# Nanobody variants against the addiction module toxin RelE

Target, RelE from Chlorobiaceae: MSQKHEAWQIDVALANQAAFRHFKKRHEREYISCFNNLNKIKRLLEEGKKLSELHYHPSFFRHETDGIFRIGQSGVSGAKESRLYIYPDNQHRIIYILEIGTKETQQADIAAAQKAIQQIFLR

Starting nanobody, numbered sequentially along the chain: QLQLVESGGGLVQAGGSMRLSCAASGSIDDYLMGWHRQAPGKQRELVAAITRRATYYDDSVKGRFTISRDNTKNTVYLQMNSLKVEDTAVYYCARDDDFRGGDADYWGQGTQVTVSS

In silico complex, binder last:
């Protein structure tokens, strides 16, 4: 209980805002579910869990590449397989939100997310 | 400043039903309204959410709980059926302006729900 107050912040500065607006409008249930799952992950990190300890079923939470993780929806019957892409910066306790899409757009979404995080690391 | 006031909690036998209400002092129409719960020693979790167009339920309550709203009263309801002891928690109403699910901008003070065996 004493470590649940190590605050993490969610940062949207690198997010593809148009994609999030479009996805929210068309896939509102999946959007809500993905963000609820993000908040479950955030709270585990705030309790001191390591990312390596958060490997659930791949449909819920999975590392993709370059420290980019994907979060899926849960509890949404008949929903499209949705993917929320994030980059958890453990050093600064920031979760960067990057991209959102479906299984069908996954390749392009991951590429876009990789480009987005370069803005953090490139000088 | 928006105020959210929950009511309807109390003690109920396992297998029973209970309806929670959340009265908002302002508009709920364009926002994600949610019910969250926090059991002793556990994290607060989103249980159900409602928008103009959609509802969401956590897997642990799907089929047993129903969220609804009355726009003329700026009120959100949570109908809880087939209650289990593990549903025992403080239930919070919340308004989430950014639709970020599982967190929110405004919170009520909570209402205790206790399910006895």
């Amino acid at each position: 209980m004493s470590q649940k107050h190590e605050a993490w912040q969610i940062d949207v500065a690198l997010a593809n805002q148009a994609a999030f607006r479009h996805f929210k409008k068309r896939h509102e249930r999946e959007y809500i579910s993905c963000f609820n799952n993000l908040n479950k992950i955030k709270r585990l990190l705030e309790e001191g869990k390591k990312l390596s300890e958060l490997h659930y079923h791949p449909s819920f939470f999975r590392h993709e590449t370059d420290g980019i993780f994907r979060i899926g929806q849960s509890g949404v019957s008949g929903a499209k397989e949705s993917r929320l892409y994030i980059y958890p910066d453990n050093q600064h306790r920031i979760i960067y939100i990057l991209e959102i899409g479906t299984k069908e757009t996954q390749q392009a979404d991951i590429a876009a997310a990789q480009k987005a995080i370069q803005q953090i690391f490139l000088r | 400043q928006l105020q959210l006031v929950e009511s309807g909690g109390g003690l109920v036998q396992a297998g029973g039903s209970m309806r929670l209400s959340c009265a908002a002092s302002g508009s709920i129409d364009d926002y994600l309204m949610g019910w969250h719960r926090q059991a002793p020693g556990k994290q607060r979790e989103l249980v159900a959410a409602i928008t103009r167009r959609a509802t969401y339920y956590d897997d642990s309550v799907k089929g047993r709980f129903t969220i609804s709203r009355d726009n003329t009263k700026n009120t959100v309801y949570l109908q809880m059926n087939s209650l289990k002891v593990e549903d025992t928690a403080v239930y919070y109403c919340a308004r989430d302006d950014d639709f970020r699910g599982g967190d929110a901008d405004y919170w009520g003070q909570g209402t205790q729900v206790t399910v006895s065996s």

All structures and binding effects below were computed rather than measured and should be read as predictions.

## T51V

Binder T51, in CDR2, lay against target E28 and hydrogen-bonded to it. Introduced into the starting baseline, T51V greatly loosened predicted binding. No reliable pose emerged, possibly because valine, though similar in size, lacks the bonding hydroxyl.

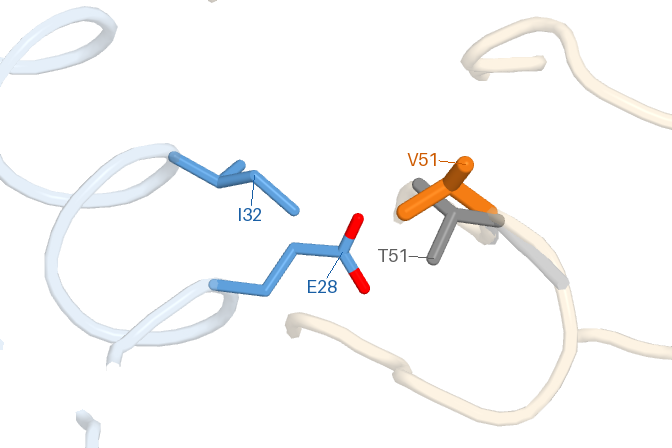
T51V overlaid on the baseline pose, with the old side chain gray, the new one orange and target E28 and I32 blue. Throughout, dashed lines are the polar contacts of just the one model drawn; the description keeps to bonds found in a majority of the models.

## F99Q

Binder F99, in CDR3, rested against target K24 and Y31. In the calculations, F99Q looked like a large downgrade. The design could not be placed with confidence, suggesting that a polar amide was a poor substitute for the ring.

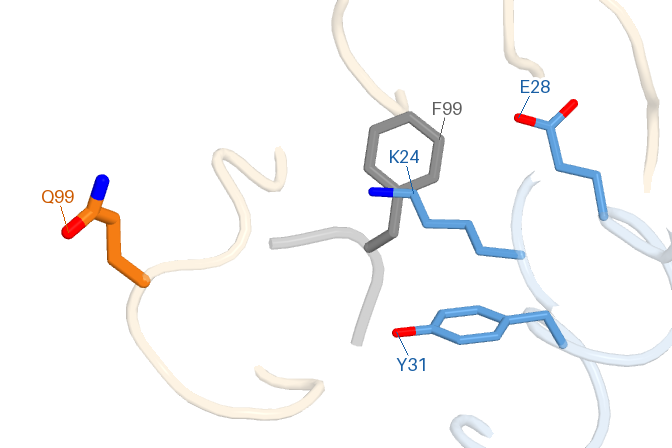
F99Q overlaid on the baseline pose, with target K24, E28 and Y31.

## R53H

Binder R53, in CDR2, only grazed target K25 and E28. The R53H design's predicted affinity sank far below the baseline. Its placement was uncertain; shorter, mostly neutral histidine may have lost an attraction to target E28.

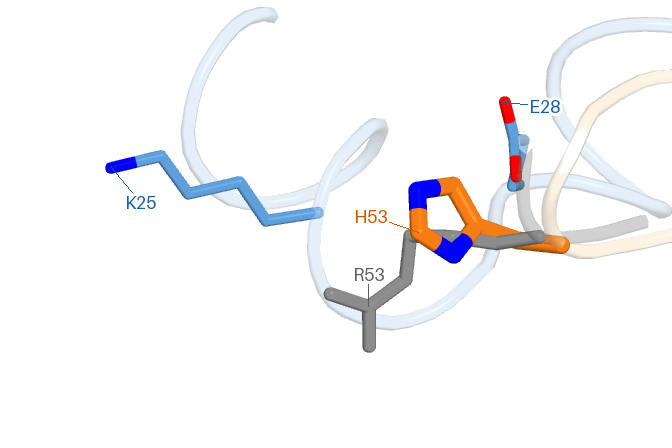
R53H with target K25 and E28.

## F99H

This change put histidine where binder F99 met target K24 and Y31. Modelled affinity decreased sharply from the baseline, and no dependable pose was found. Together with F99Q, this suggested a need for hydrophobic surface that a small, polar ring could not supply.

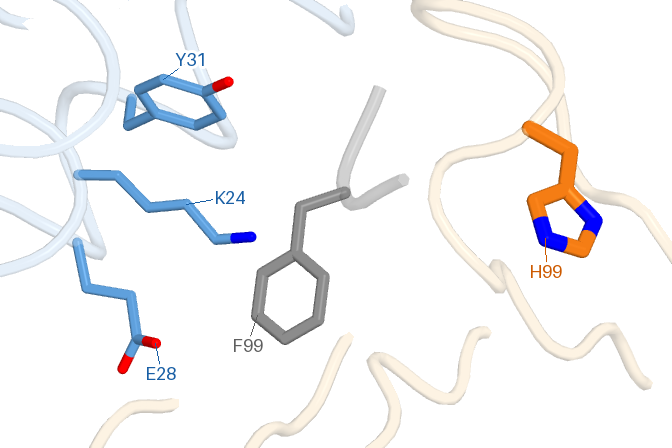
F99H overlaid on the baseline pose, with target K24, E28 and Y31.

## D103T

Binder D103, in CDR3, formed a salt bridge with target R43. Built into the baseline, D103T greatly weakened predicted binding. The binding geometry was unresolved, and loss of the charge pair was a plausible cause.

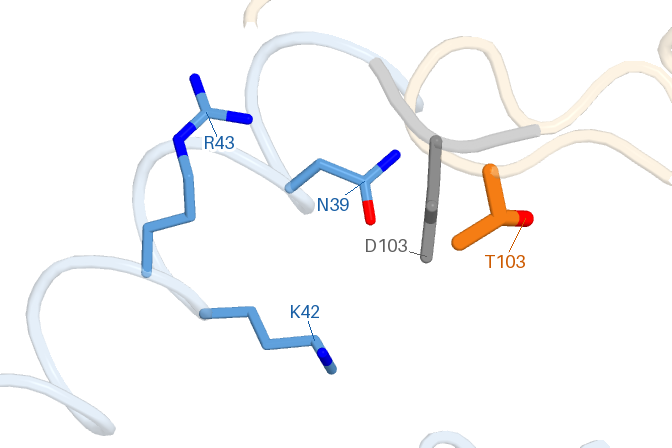
D103T with target N39, K42 and R43.

## G102S

Binder G102, in CDR3, made marginal contact with target N39. When modelled, G102S appeared to be a severe downgrade, with no convincing pose. So slight a contact did not explain this, although the loop may have depended on glycine's flexibility.

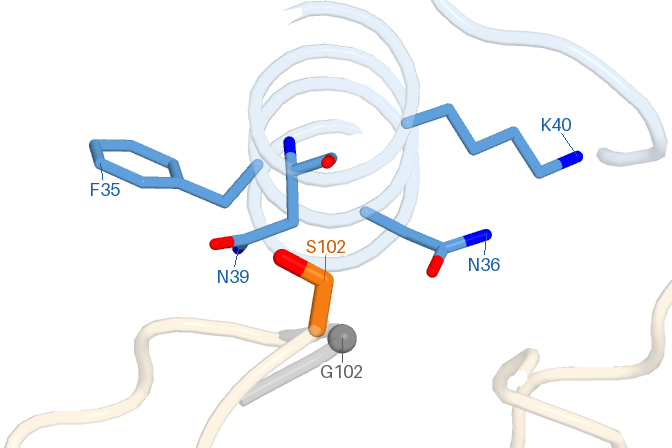
G102S overlaid on the baseline pose, with target F35, N36, N39 and K40.

## T51K

Lysine replaced binder T51, the hydrogen-bond partner of target E28. The design's expected affinity fell far below the baseline, and it had no reliable placement. Although lysine complements glutamate in charge, both changes here pointed to a need for a short, hydrogen-bonding side chain.

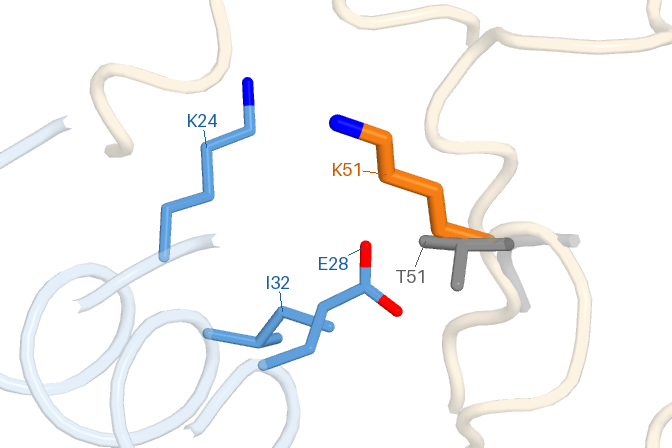
T51K overlaid on the baseline pose, with target K24, E28 and I32.

## Y56T

Binder Y56, in CDR2, covered target I32 and S33 and hydrogen-bonded to target N36. Following Y56T, computed affinity dropped steeply from the baseline. The pose was uncertain; threonine retains a hydroxyl but was probably too short to span these residues.

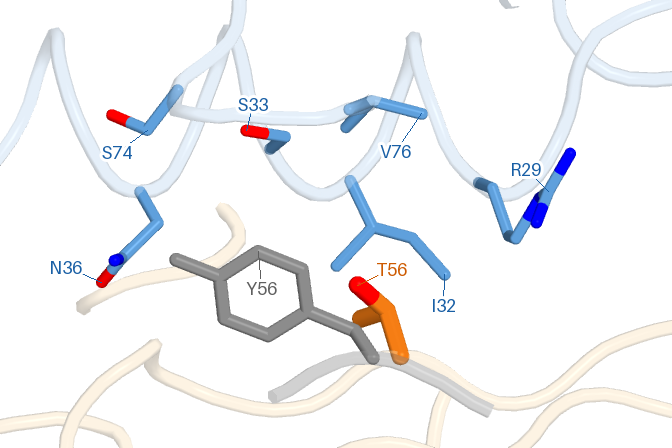
Y56T with target R29, I32, S33, N36, S74 and V76.

## D58Y

Binder D58, in CDR2, formed a salt bridge with target K40. Engineered into the baseline, D58Y loosened predicted binding. No trustworthy complex resulted, perhaps because a bulky, neutral ring could not replace the charge pairing.

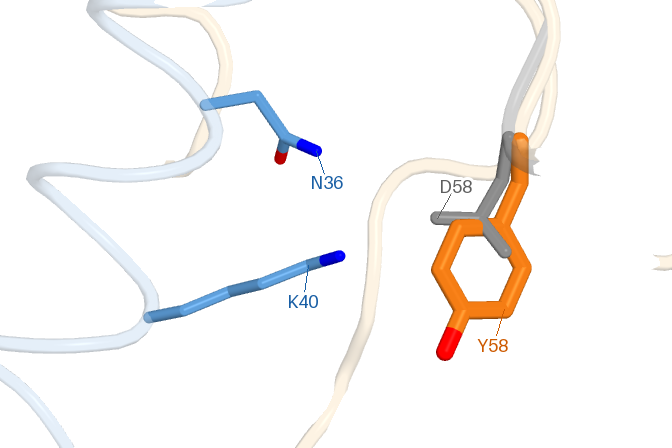
D58Y overlaid on the baseline pose, with target N36 and K40.

## D98I

Binder D98, in CDR3, lightly brushed target K24 and Y31. Computationally, D98I looked like a major downgrade and left the pose undetermined. The sparse contacts offered no explanation, though aspartate may have helped shape the loop.

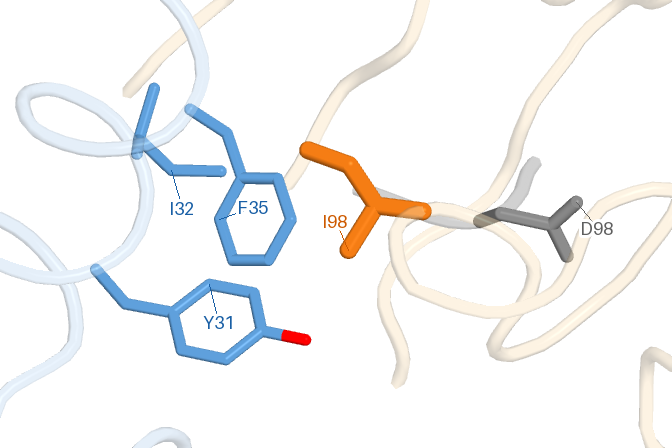
D98I with target Y31, I32 and F35.

## G101W

Binder G101, in CDR3, scarcely contacted target N36 and N39. The G101W design's predicted affinity stayed about level with the baseline, which was retained. W101 lay against target F35 and made a backbone hydrogen bond to target N39, while binder R100 lost those same interactions. The gain and loss apparently cancelled.

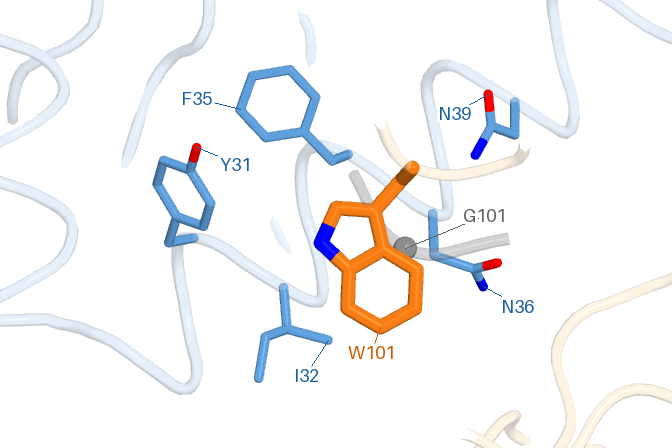
G101W with target Y31, I32, F35, N36 and N39.

## A54K

Binder A54, in CDR2, sat against target R29. Relative to the baseline, modelled affinity decreased greatly after A54K. The design had no dependable pose, possibly because a long, positive side chain crowded or repelled the arginine.

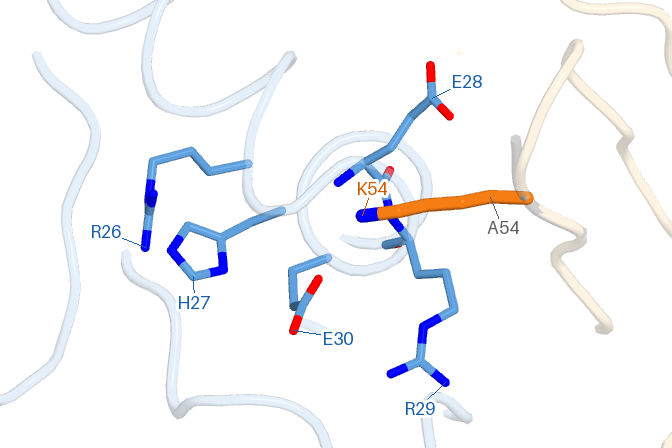
A54K overlaid on the baseline pose, with target R26, H27, E28, R29 and E30.

## Y56R

Arginine replaced binder Y56, which contacted target I32, S33 and N36. Placed in the baseline, Y56R greatly loosened predicted binding. Placement was again unreliable; flexible, charged arginine has ample reach but probably could not reproduce the ring's fit.

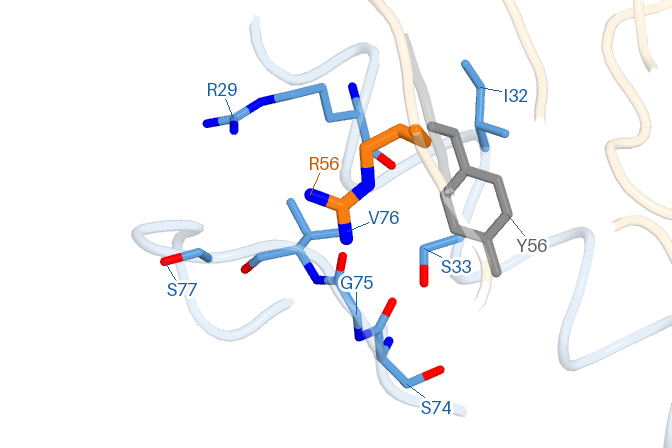
Y56R overlaid on the baseline pose, with target R29, I32, S33 and S74 through S77.

## G101I

Isoleucine replaced binder G101, which only skimmed target N36 and N39. In the calculations, G101I looked like a large upgrade, and it became the baseline.

I101 nestled against target I32, F35 and N36, and its backbone hydrogen-bonded to target N39. Binder D58 gained a hydrogen bond to target N36. Binder R100 gave up its contacts with target F35 and N39, and binder Q43 lost its hydrogen bond to target E47. Compact, branched isoleucine probably fitted this partly hydrophobic helix face better than tryptophan, which had merely taken over the role of R100.

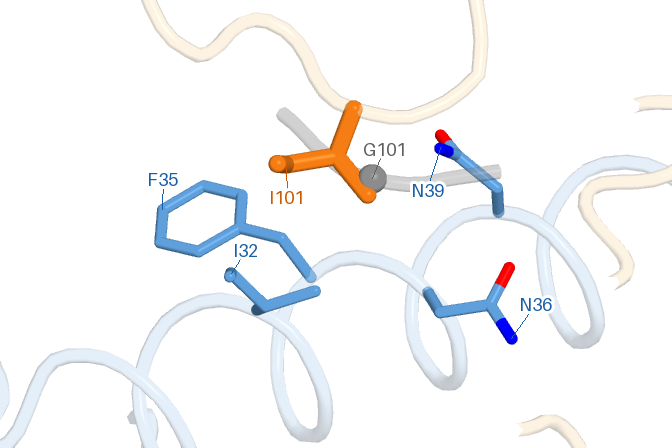
G101I with target I32, F35, N36 and N39.

## A54T

Threonine replaced binder A54 beside target R29. The design's predicted affinity rose above the G101I baseline, and both changes were carried forward.

T54 contacted target E28 and R29 and hydrogen-bonded to the latter. The backbone of binder T55 also gained a hydrogen bond to target R29, and binder D59 settled against target S74. A small, neutral hydroxyl side chain likely offered the arginine a partner where lysine could not.

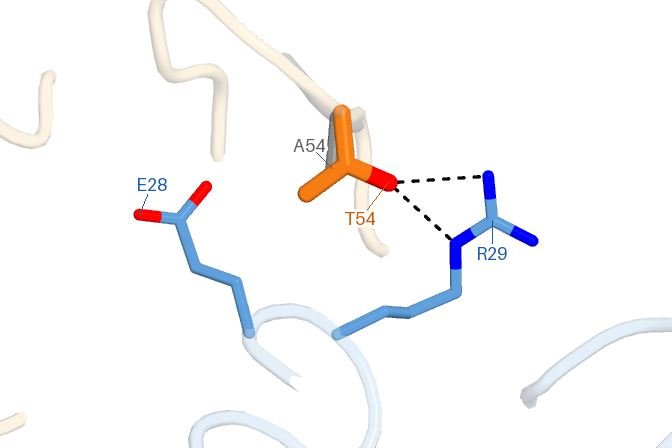
A54T with target E28 and R29.

## Y56N

Binder Y56 now touched target I32, S33, N36 and V76, keeping its hydrogen bond to N36. Following Y56N, computed affinity decreased from the baseline.

N56 still touched target I32 and hydrogen-bonded to the backbone of target R29, while binder T54 gained a hydrogen bond to target E28. However, binder D59 lost its interactions with target S74, and binder K62 no longer rested on target G75. The new polar bonds apparently did not make up for the ring's broad coverage.

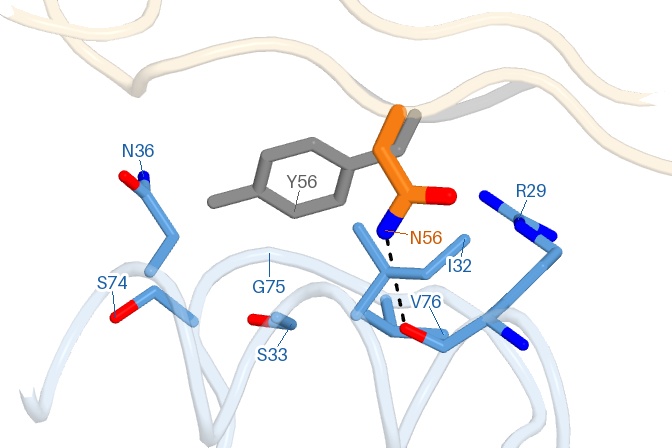
Y56N with target R29, I32, S33, N36 and S74 through V76.

## G102S on G101I+A54T

Binder G102 still had little contact with target N39. Added to this baseline, G102S roughly preserved predicted binding and was not kept. S102 lay against target N39 and hydrogen-bonded to it, while binder D59 lost its packing with target S74. The contrast with the earlier G102S design suggested that the intervening changes had made the interface more tolerant.

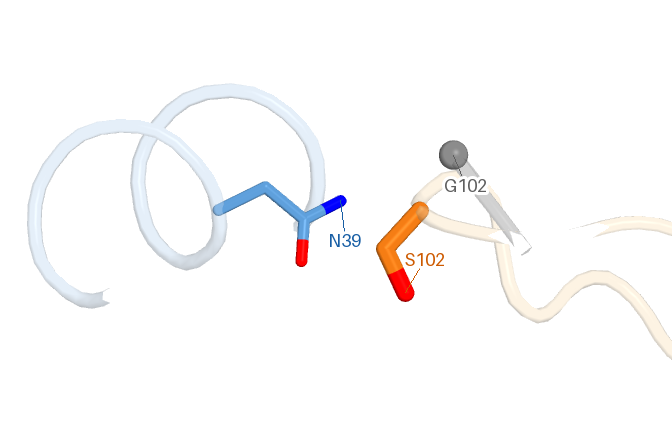
G102S with target N39.

## T55Q

Binder T55, in CDR2, hydrogen-bonded through its backbone to target R29. When modelled, T55Q looked neutral, and the baseline stood. Q55 kept the bond, as expected for a main-chain interaction. Binder F99 gained a backbone hydrogen bond to target Y31, perhaps offset by lost packing of binder D59 and K62 against target S74 and G75, respectively.

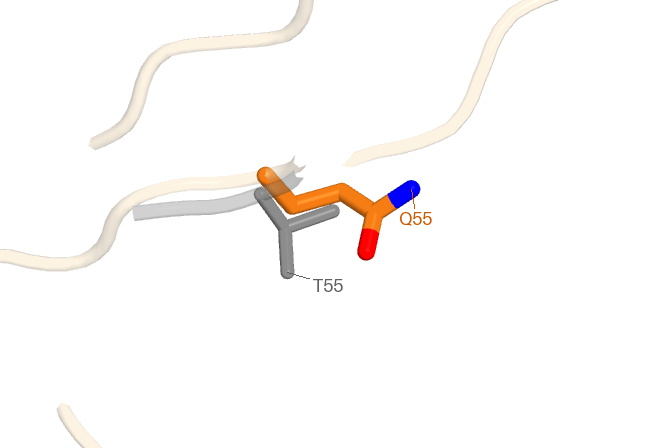
T55Q, with no target residue near enough to be drawn.

## D58Y on G101I+A54T

Binder D58 now combined its salt bridge to target K40 with a hydrogen bond to target N36. The D58Y design's expected affinity sank far below the baseline. No credible pose emerged, consistent with tyrosine being unable to fill either role of the carboxylate.

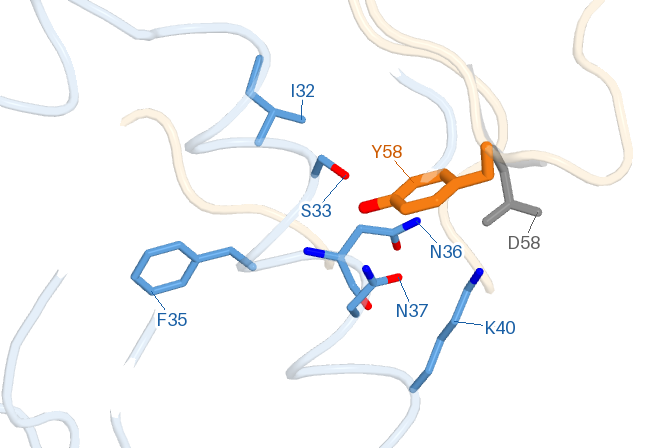
D58Y overlaid on the baseline pose, with target I32, S33, F35, N36, N37 and K40.

## Preferences of the target

The best design was G101I+A54T, predicted to bind far better than the start, with moderate confidence in its modelled interface.

Final sequence: QLQLVESGGGLVQAGGSMRLSCAASGSIDDYLMGWHRQAPGKQRELVAAITRRTTYYDDSVKGRFTISRDNTKNTVYLQMNSLKVEDTAVYYCARDDDFRIGDADYWGQGTQVTVSS

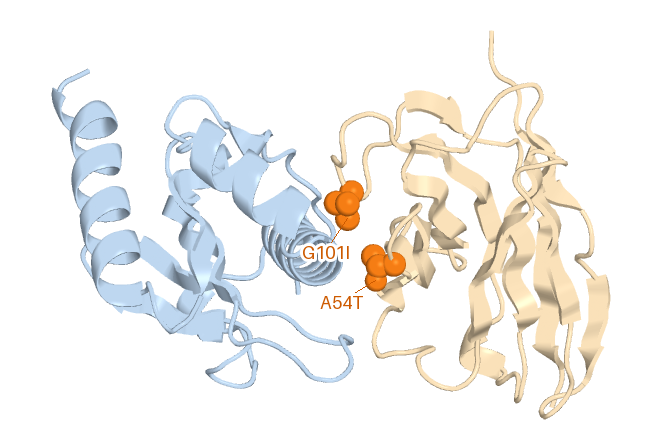
The final complex, with the target pale blue, the binder pale orange and the changed side chains, T54 and I101, as orange spheres.

The predictions favored hydrophobic coverage of the target's helical surface around Y31, I32, F35 and N36. On the binder, this meant phenylalanine at 99, a branched aliphatic residue at 101 and tyrosine at 56, supported by L32 and L46.

Around this core, they favored closely matched polar groups: small hydroxyl side chains at binder 51 and 54 for target E28 and R29, and aspartate at 58 for target N36 and K40. Arginine was preferred at binder 53 and formed a salt bridge with target E28 in the final model. Binder D103 mattered in the starting design, although its salt bridge was not among the final contacts. The binder's framework residues D59 and K62 engaged the target loop at S74 and G75 but were not varied.

The predictions argued against lysine at binder 51 or 54, valine at 51, polar replacements at 99, nonaromatic residues at 56, tyrosine at 58 and isoleucine at 98. Tryptophan at 101, glutamine at 55 and serine at 102 brought no predicted gain, and that serine was tolerated only alongside G101I+A54T.